# Nanobody mutations at the interface with a YlxR domain-containing protein

Target, a YlxR domain-containing protein: MKKRKIPMRKDLLTDTMQPKKELVRIVIDKEKNVSVDPTGKKAGRGAYVSLDPTKIKVAKEKHILDRSLGAKVPDGFYDELYSYVDHQKARKELFGDK

Starting nanobody (VHH), numbered sequentially along the chain: QVQLQESGGGLVQAGGSLTLSCAVSGLTDSTYSVGWFRQAPGKEREFVAAIVTISGNTYYTDSVKGRFTISRDNAKNTVFLQMNSLKPEDTAVYYCAAAIPVITTNYRKESFYDYWGQGTQVTVSS

Backbone model:
Amino acid sequence: MKKRKIPMRKDLLTDTMQPKKELVRIVIDKEKNVSVDPTGKKAGRGAYVSLDPTKIKVAKEKHILDRSLGAKVPDGFYDELYSYVDHQKARKELFGDK
Amino acid sequence: QVQLQESGGGLVQAGGSLTLSCAVSGLTDSTYSVGWFRQAPGKEREFVAAIVTISGNTYYTDSVKGRFTISRDNAKNTVFLQMNSLKPEDTAVYYCAAAIPVITTNYRKESFYDYWGQGTQVTVSS
Repeated sequence: MKKRKIPMRKDLLTDTMQPKKELVRIVIDKEKNVSVDPTGKKAGRGAYVSLDPTKIKVAKEKHILDRSLGAKVPDGFYDELYSYVDHQKARKELFGDK
Repeated sequence: QVQLQESGGGLVQAGGSLTLSCAVSGLTDSTYSVGWFRQAPGKEREFVAAIVTISGNTYYTDSVKGRFTISRDNAKNTVFLQMNSLKPEDTAVYYCAAAIPVITTNYRKESFYDYWGQGTQVTVSS
């Protein structure tokens, strides 16, 4: 039997490889629109971040998403991402992954 | 299944006000965005306003800025569009829409919204 491999992606917040299911996908489309992709199915180049609201603030200051996505990402996007990540972290702690 | 139901449309005199409501059901997580779009006879549907329900951030097209206010009641999963100082050119069918991509750099794009209501008519007489 083939050994199953857990999908891994680089977490831009920590620069470490993490299970894909533990990360939030951010995608840029052909028109350079950037969005959070909860389904993982949106077409475009993806970047991944962990559920760490404090590090999202650092990511905003360092413009980490610009380099990874190849486009300028507005500060307002990071502010909304902070709220989303904070919400998703709280939801995970209450309901788990189960 | 996700359902969106608009209400509050009707006939109003120029300078008047209306409040539209968008009831969102089937999305138990409050991590979605709601947009309002409108379509006047013979015109393409256009963006009016959007709200990100988790952050409360709002976006408006220029022609309604200062006259329309989008808001939310997360306890009831309802989004409102308060329309003040109405003009005949605001006459249109108004649609609410919801996006599963919660956060985007372009809330004006119809393609980001996954679910659409059936629309409610707003008619502003002179």

All structures and binding effects described here were computed, and none is an experimental observation.

## The target's strand and neighbouring helix

In round 1, the binder bearing T105W was predicted to fall far short of the reference (the best design so far, here the starting nanobody). Binder Thr105, in CDR3, had hydrogen-bonded to the backbone of target Val34 and nestled against Val34, Pro74 and Phe77. The variant could not be placed reliably, suggesting that an indole was too large for this site.

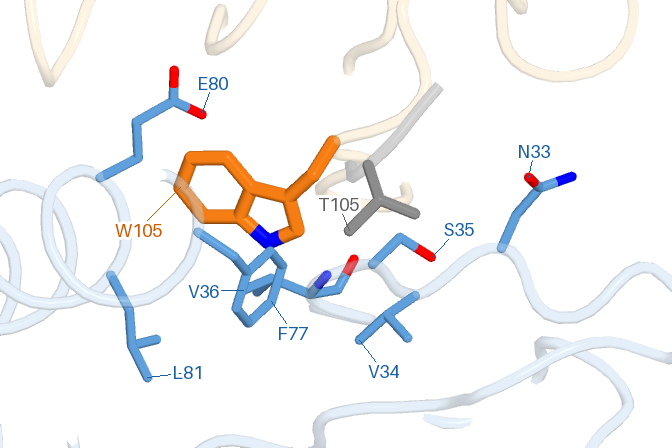
T105W overlaid on the earlier pose near target Val34 and Phe77, with the old side chain gray, the new one orange and target residues blue. Here and below, any dashes link polar atoms that lie close in one sampled model; some don't hold up in repeat predictions, and the text doesn't count them.

In round 2, the S55R variant's predicted hold was far looser than the reference's. Binder Ser55, in CDR2, had only grazed target Glu80 and Ser83 on the helix. Arginine might have paired with the glutamate, but no dependable pose emerged, perhaps for lack of room.

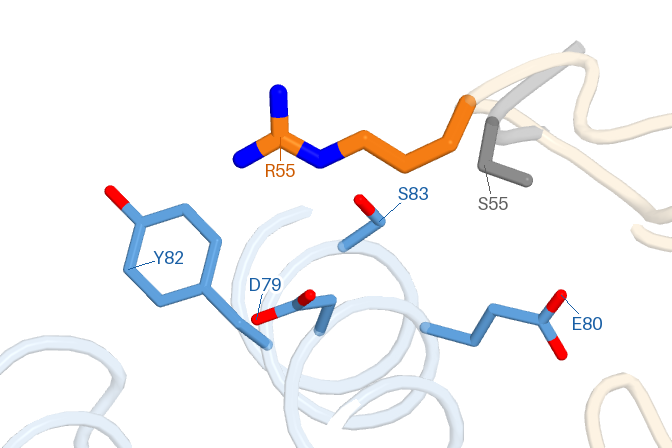
S55R overlaid on the earlier pose near target Glu80 and Ser83.

For the T104S variant of round 3, predicted affinity fell. Binder Thr104 had hydrogen-bonded to the target's Val34 backbone and rested against Ser35. Serine kept the hydroxyl, yet the pose became uncertain, so threonine's methyl group probably helped to fill the site or hold the extended backbone.

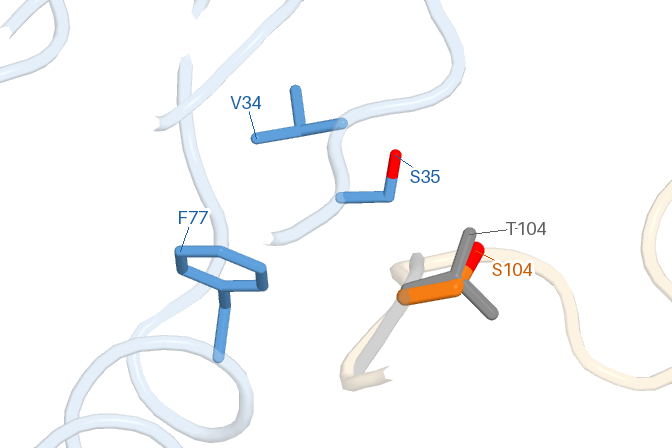
T104S beside target Val34, Ser35 and Phe77.

When D29S/T105S/Y107I was applied in round 4, modelled binding weakened sharply. The mutations removed binder Asp29's salt bridge from CDR1 to target Arg91, the methyl of binder Thr105, and the hydroxyl through which binder Tyr107 bonded to target Glu80. No reliable pose remained, and the three effects could not be separated.

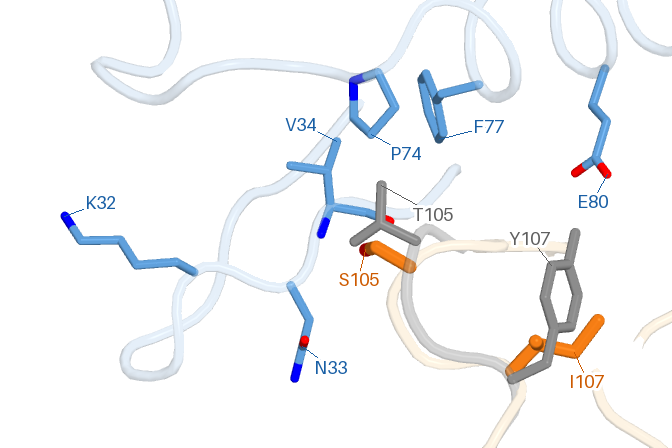
T105S and Y107I overlaid on the earlier pose near target Val34, Phe77 and Glu80.

In round 5, the binder bearing T31D/N57F/T105D was predicted to underperform the reference by a wide margin. Binder Thr31 had leaned on target His87, and binder Asn57 had hydrogen-bonded to target Glu80. Phenylalanine could not supply that bond, and Asp105 brought charge to a largely nonpolar site. Either may explain the unresolved pose.

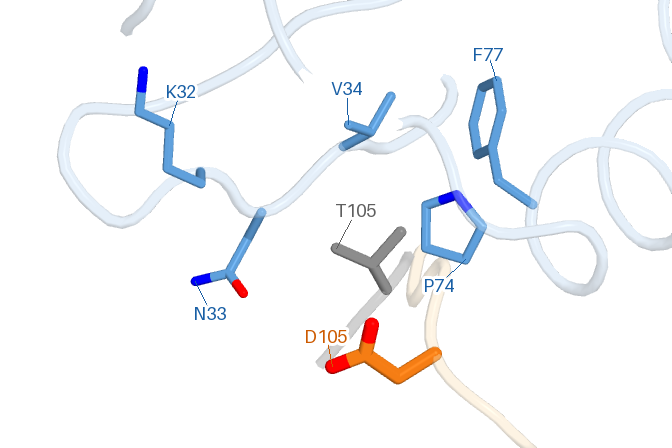
T105D beside target Val34, Pro74 and Phe77.

## The helix face around target Glu80 and Tyr84

In round 6, the V102M variant's predicted hold was firmer, and it became the reference. Binder Val102 had lain against target Tyr84, whereas methionine found no stable partner. Elsewhere, binder Ser55 gained a hydrogen bond to target Glu80 and binder Pro101 reached target Pro38, while binder Tyr107 lost its packing against Glu80. The benefit therefore seemed indirect, perhaps a resettling of the loops.

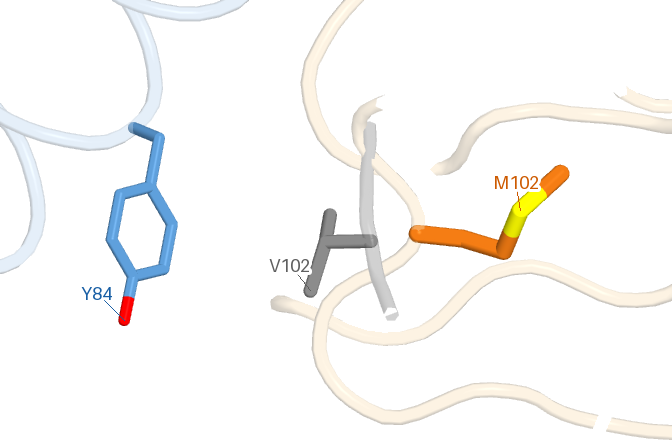
V102M beside target Tyr84.

For the S55A variant of round 7, predicted affinity dropped steeply. Alanine removed the hydroxyl that binder Ser55 now offered to target Glu80, and no trustworthy pose was found. That bond may have been important in this arrangement of the loops.

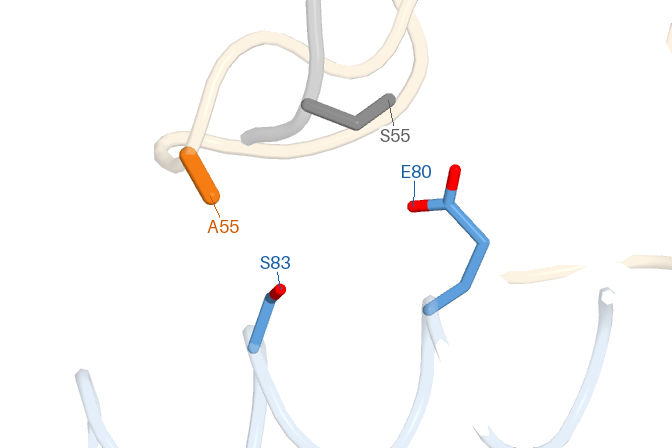
S55A beside target Glu80 and Ser83.

When I54L/I103V/R108E was applied in round 8, modelled binding strengthened, and all three mutations were carried forward. Binder Leu54 added target His87 to the Ser83 contact made by isoleucine. The smaller binder Val103 gave up target Tyr84 but kept its main-chain bond to Val36 and its seat against Val36, Phe77 and Glu80. Binder position 108 had no lasting contact before or after. Binder Pro101 also met target Lys42, Met102 met target Tyr84, and Thr104 bonded to target Ser35. The fit appeared better, although no single mutation could be credited.

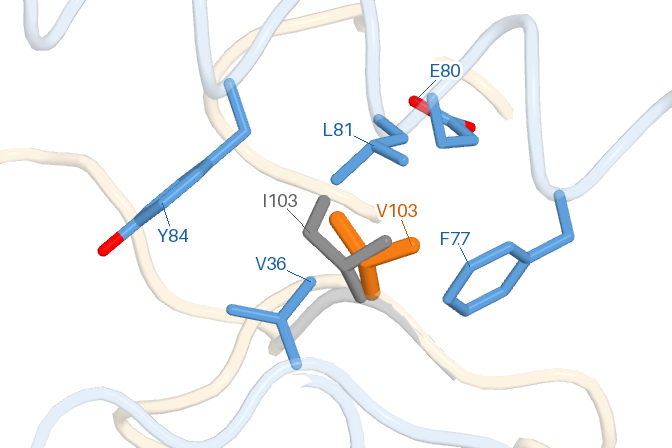
I103V among target Val36, Phe77, Glu80, Leu81 and Tyr84.

## CDR3 along the strand and its CDR2 neighbours

In round 9, the binder bearing L54M/Y107F/F112K was predicted to perform far below the reference and could not be positioned with confidence. Binder Leu54 had contacted the helix, while Tyr107 had only brushed target Glu80, and Phe112 target Ser35 and Lys42. Placing a lysine near Lys42 may have been repulsive, but the earlier contacts did not settle the cause.

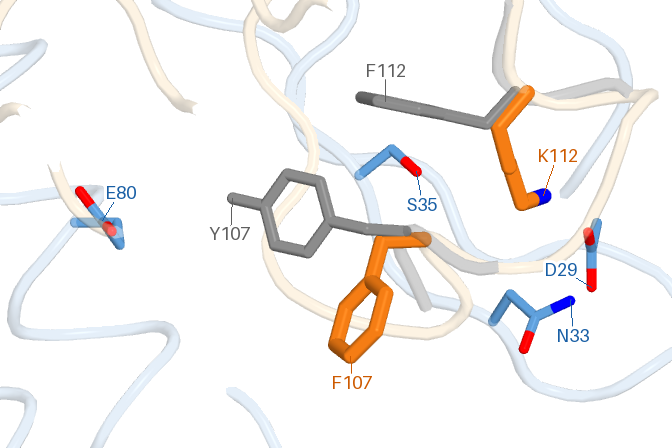
F112K and Y107F overlaid on the earlier pose near target Asn33, Ser35 and Glu80.

In round 10, the L54I/V103I/T104S variant's predicted hold was much looser. Binder Ile54 kept leucine's contacts, and Ile103 regained target Tyr84. Binder Ser104 still bonded to the target's Val34 backbone but lost both its bond and its packing with Ser35. Binder Tyr59 gained a bond to target Glu80, while binder Asp114 lost a salt bridge to target Lys42. Together with round 3, this suggested that Thr104 mattered, though the two reversions may have contributed.

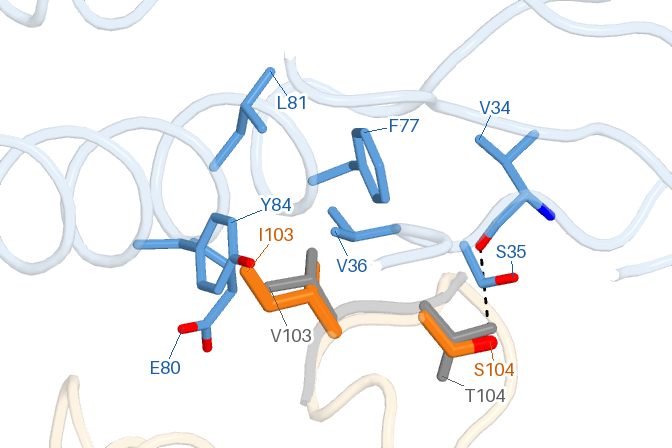
V103I and T104S near target Val34, Ser35, Val36 and Tyr84.

For S55A, retested on the newer reference in round 11, predicted affinity again fell heavily. Binder Ser55 had still been bonded to target Glu80, and the pose was again uncertain without its hydroxyl.

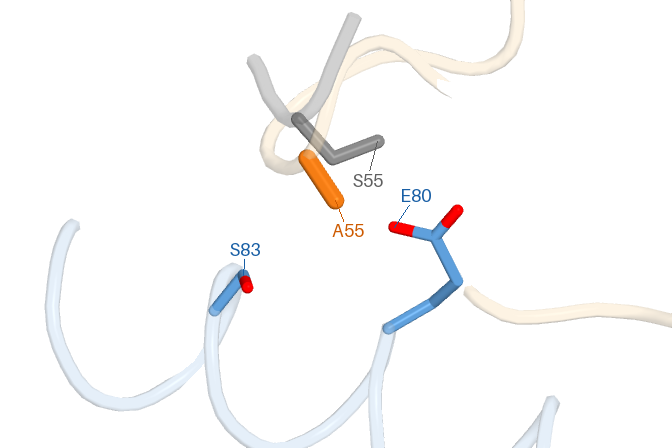
S55A overlaid on the earlier pose near target Glu80 and Ser83.

When I100T/V103E/S111P was applied in round 12, modelled binding weakened greatly and no clear pose remained. Binder Ile100 and Ser111 had merely skimmed target Pro38 and Lys42, respectively. Glu103 was the likeliest cause, since it would bury a carboxylate against target Val36 and Phe77, close to the like-charged Glu80.

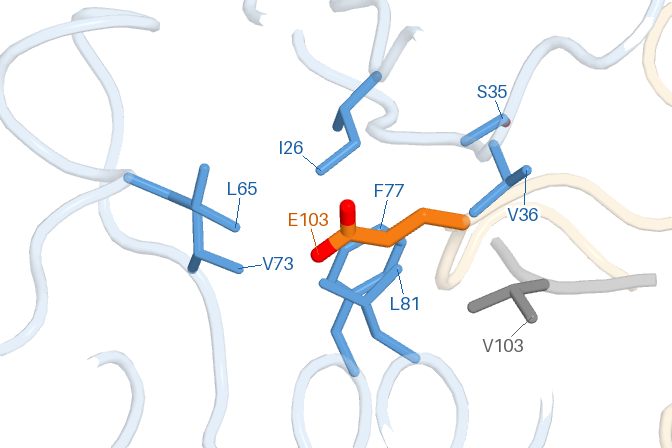
V103E overlaid on the earlier pose near target Val36, Phe77 and Leu81.

In round 13, the binder bearing V103I/T105L/Y107W was predicted to trail the reference badly. Binder Ile103 again reached target Tyr84, and Trp107 lost tyrosine's faint contact with target Glu80. Binder Leu105 touched target Pro74, Gly76 and Phe77 but no longer bonded to Val34. Binder Lys109 met target Asn33, while the contacts newly made by binder Pro101, Met102 and Thr104 in round 8 disappeared. Extra nonpolar bulk apparently could not replace pairing with the strand.

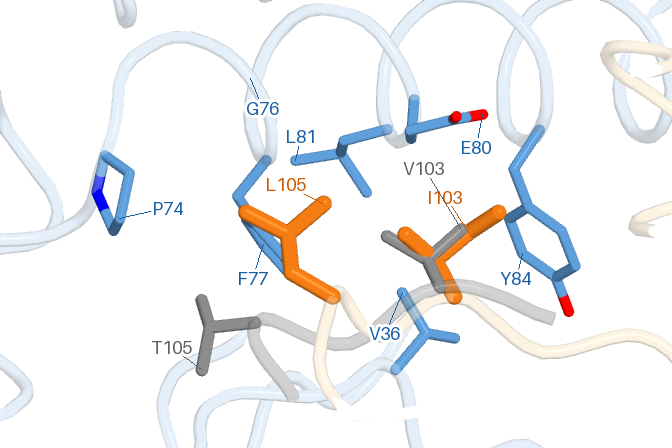
V103I and T105L near target Val36, Pro74, Gly76, Phe77 and Tyr84.

## The loops flanking the helix

In round 14, the T53L/S55A/P101N variant's predicted hold was firmer, making it the reference. Binder position 53 stayed without a stable contact, and Asn101 rested on target Tyr84, whereas proline had touched Pro38 and Lys42. Binder Ala55 traded serine's hydrogen bond for packing against target Glu80, which gained bonds from binder Tyr59 and Tyr107. Binder Thr31 and Met102 left target Tyr84, and binder Asp114 lost its salt bridge to target Lys42. The tyrosines may have compensated for the missing hydroxyl, which would explain why S55A was tolerated here but not alone.

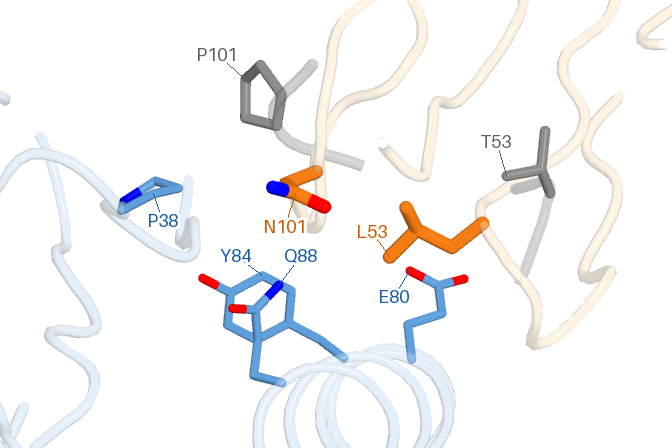
P101N and T53L near target Pro38, Glu80 and Tyr84, with the earlier binder overlaid on the new pose.

For the I100V variant of round 15, predicted affinity fell sharply. Neither residue at binder position 100 engaged the target consistently. Binder Leu53 now touched target Glu80, but binder Tyr107 lost its contacts there and Thr104 lost its bond to target Ser35. Ile100 may thus have supported the shape of CDR3 from within.

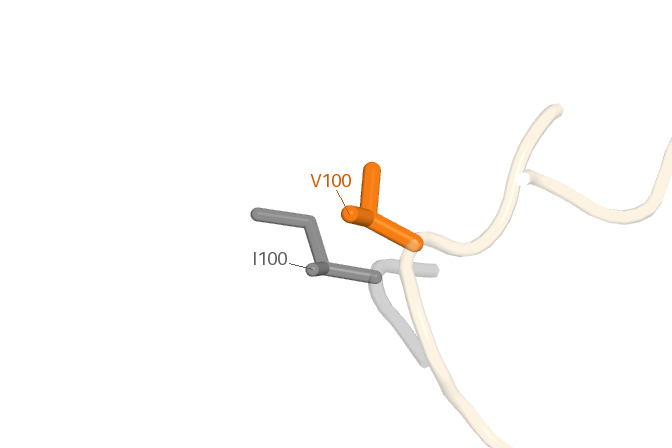
I100V, with no target residue close enough to be drawn.

When D29Q/L54Y/T105D was applied in round 16, modelled binding became far weaker, with no reliable pose. Binder Asp29 had been only marginally in touch with target His87 and Arg91, while binder Leu54 had rested on His87. As in round 5, aspartate probably suited the Thr105 site poorly, although the bulkier Tyr54 could also have interfered.

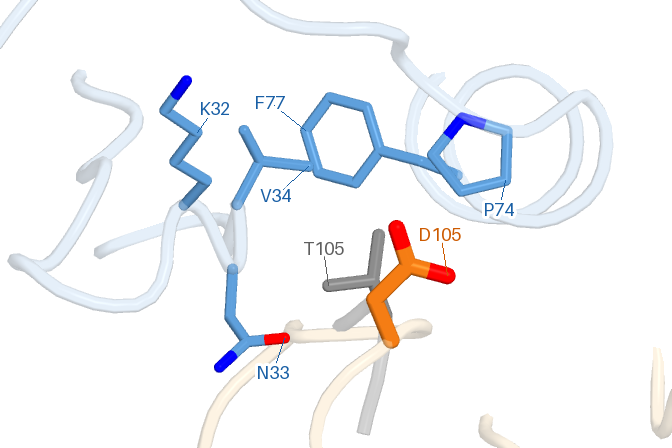
T105D beside target Val34, Pro74 and Phe77.

In round 17, the binder bearing D29S/L53F/N101Y was predicted to underperform the reference severely. Of the binder residues replaced, only Asn101 had a substantial contact, with target Tyr84. Two added aromatic rings may have crowded the loops, but the pose was too uncertain to show this.

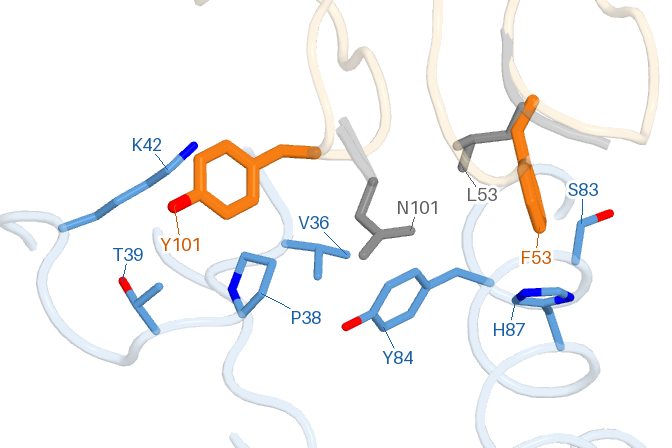
N101Y and L53F overlaid on the earlier pose near target Pro38, Tyr84 and His87.

In round 18, the I100P/N101L/F112L variant's predicted hold was far looser. Binder Pro100, like isoleucine, stayed off the target, and Leu101 kept the contact with target Tyr84. Binder Leu112 lost phenylalanine's contact with target Asn33, and binder Thr104 lost its bond to target Ser35. That bond had also vanished in round 15, again hinting at a structural role for Ile100.

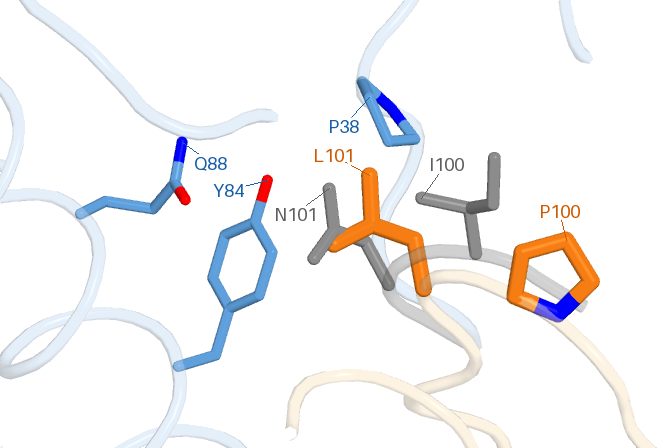
N101L and I100P near target Pro38, Tyr84 and Gln88.

## What the predictions favored

The best design came from round 14 and carried T53L/I54L/S55A/P101N/V102M/I103V/R108E. It was predicted to bind far better than the starting nanobody, with a confidently modelled interface.

Its sequence: QVQLQESGGGLVQAGGSLTLSCAVSGLTDSTYSVGWFRQAPGKEREFVAAIVLLAGNTYYTDSVKGRFTISRDNAKNTVFLQMNSLKPEDTAVYYCAAAINMVTTNYEKESFYDYWGQGTQVTVSS

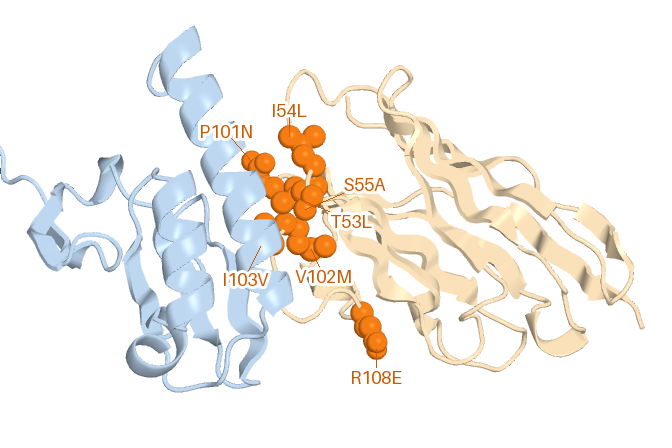
The final complex, with the target pale blue, the binder pale orange and side chains that differ from the start as orange spheres.

The predictions favored a CDR3 that paired with the target's strand through the main chain of binder residues 103 and 105. Position 103 suited a branched nonpolar residue against target Val36 and Phe77, with valine in the best design. Positions 104 and 105 favored threonine, which combines a hydroxyl with compact packing, and every variant replacing either fared worse. Binder Asn106 and Phe112 against target Asn33, and Lys109 paired with target Glu31, extended this surface.

On the helix, the models favored hydrogen-bond donors around target Glu80, supplied by binder Asn57, Tyr59 and Tyr107. Binder position 55 suited a small residue, with alanine accepted only alongside T53L and P101N. Binder Thr31 and Leu54 covered target His87, and Asn101 covered target Tyr84.

The predictions argued against charge at binder position 103, charge or bulk at 105, arginine at 55, and replacing Ile100 despite its lack of direct contact. Several of these preferences rested on combined mutations and remained inferences.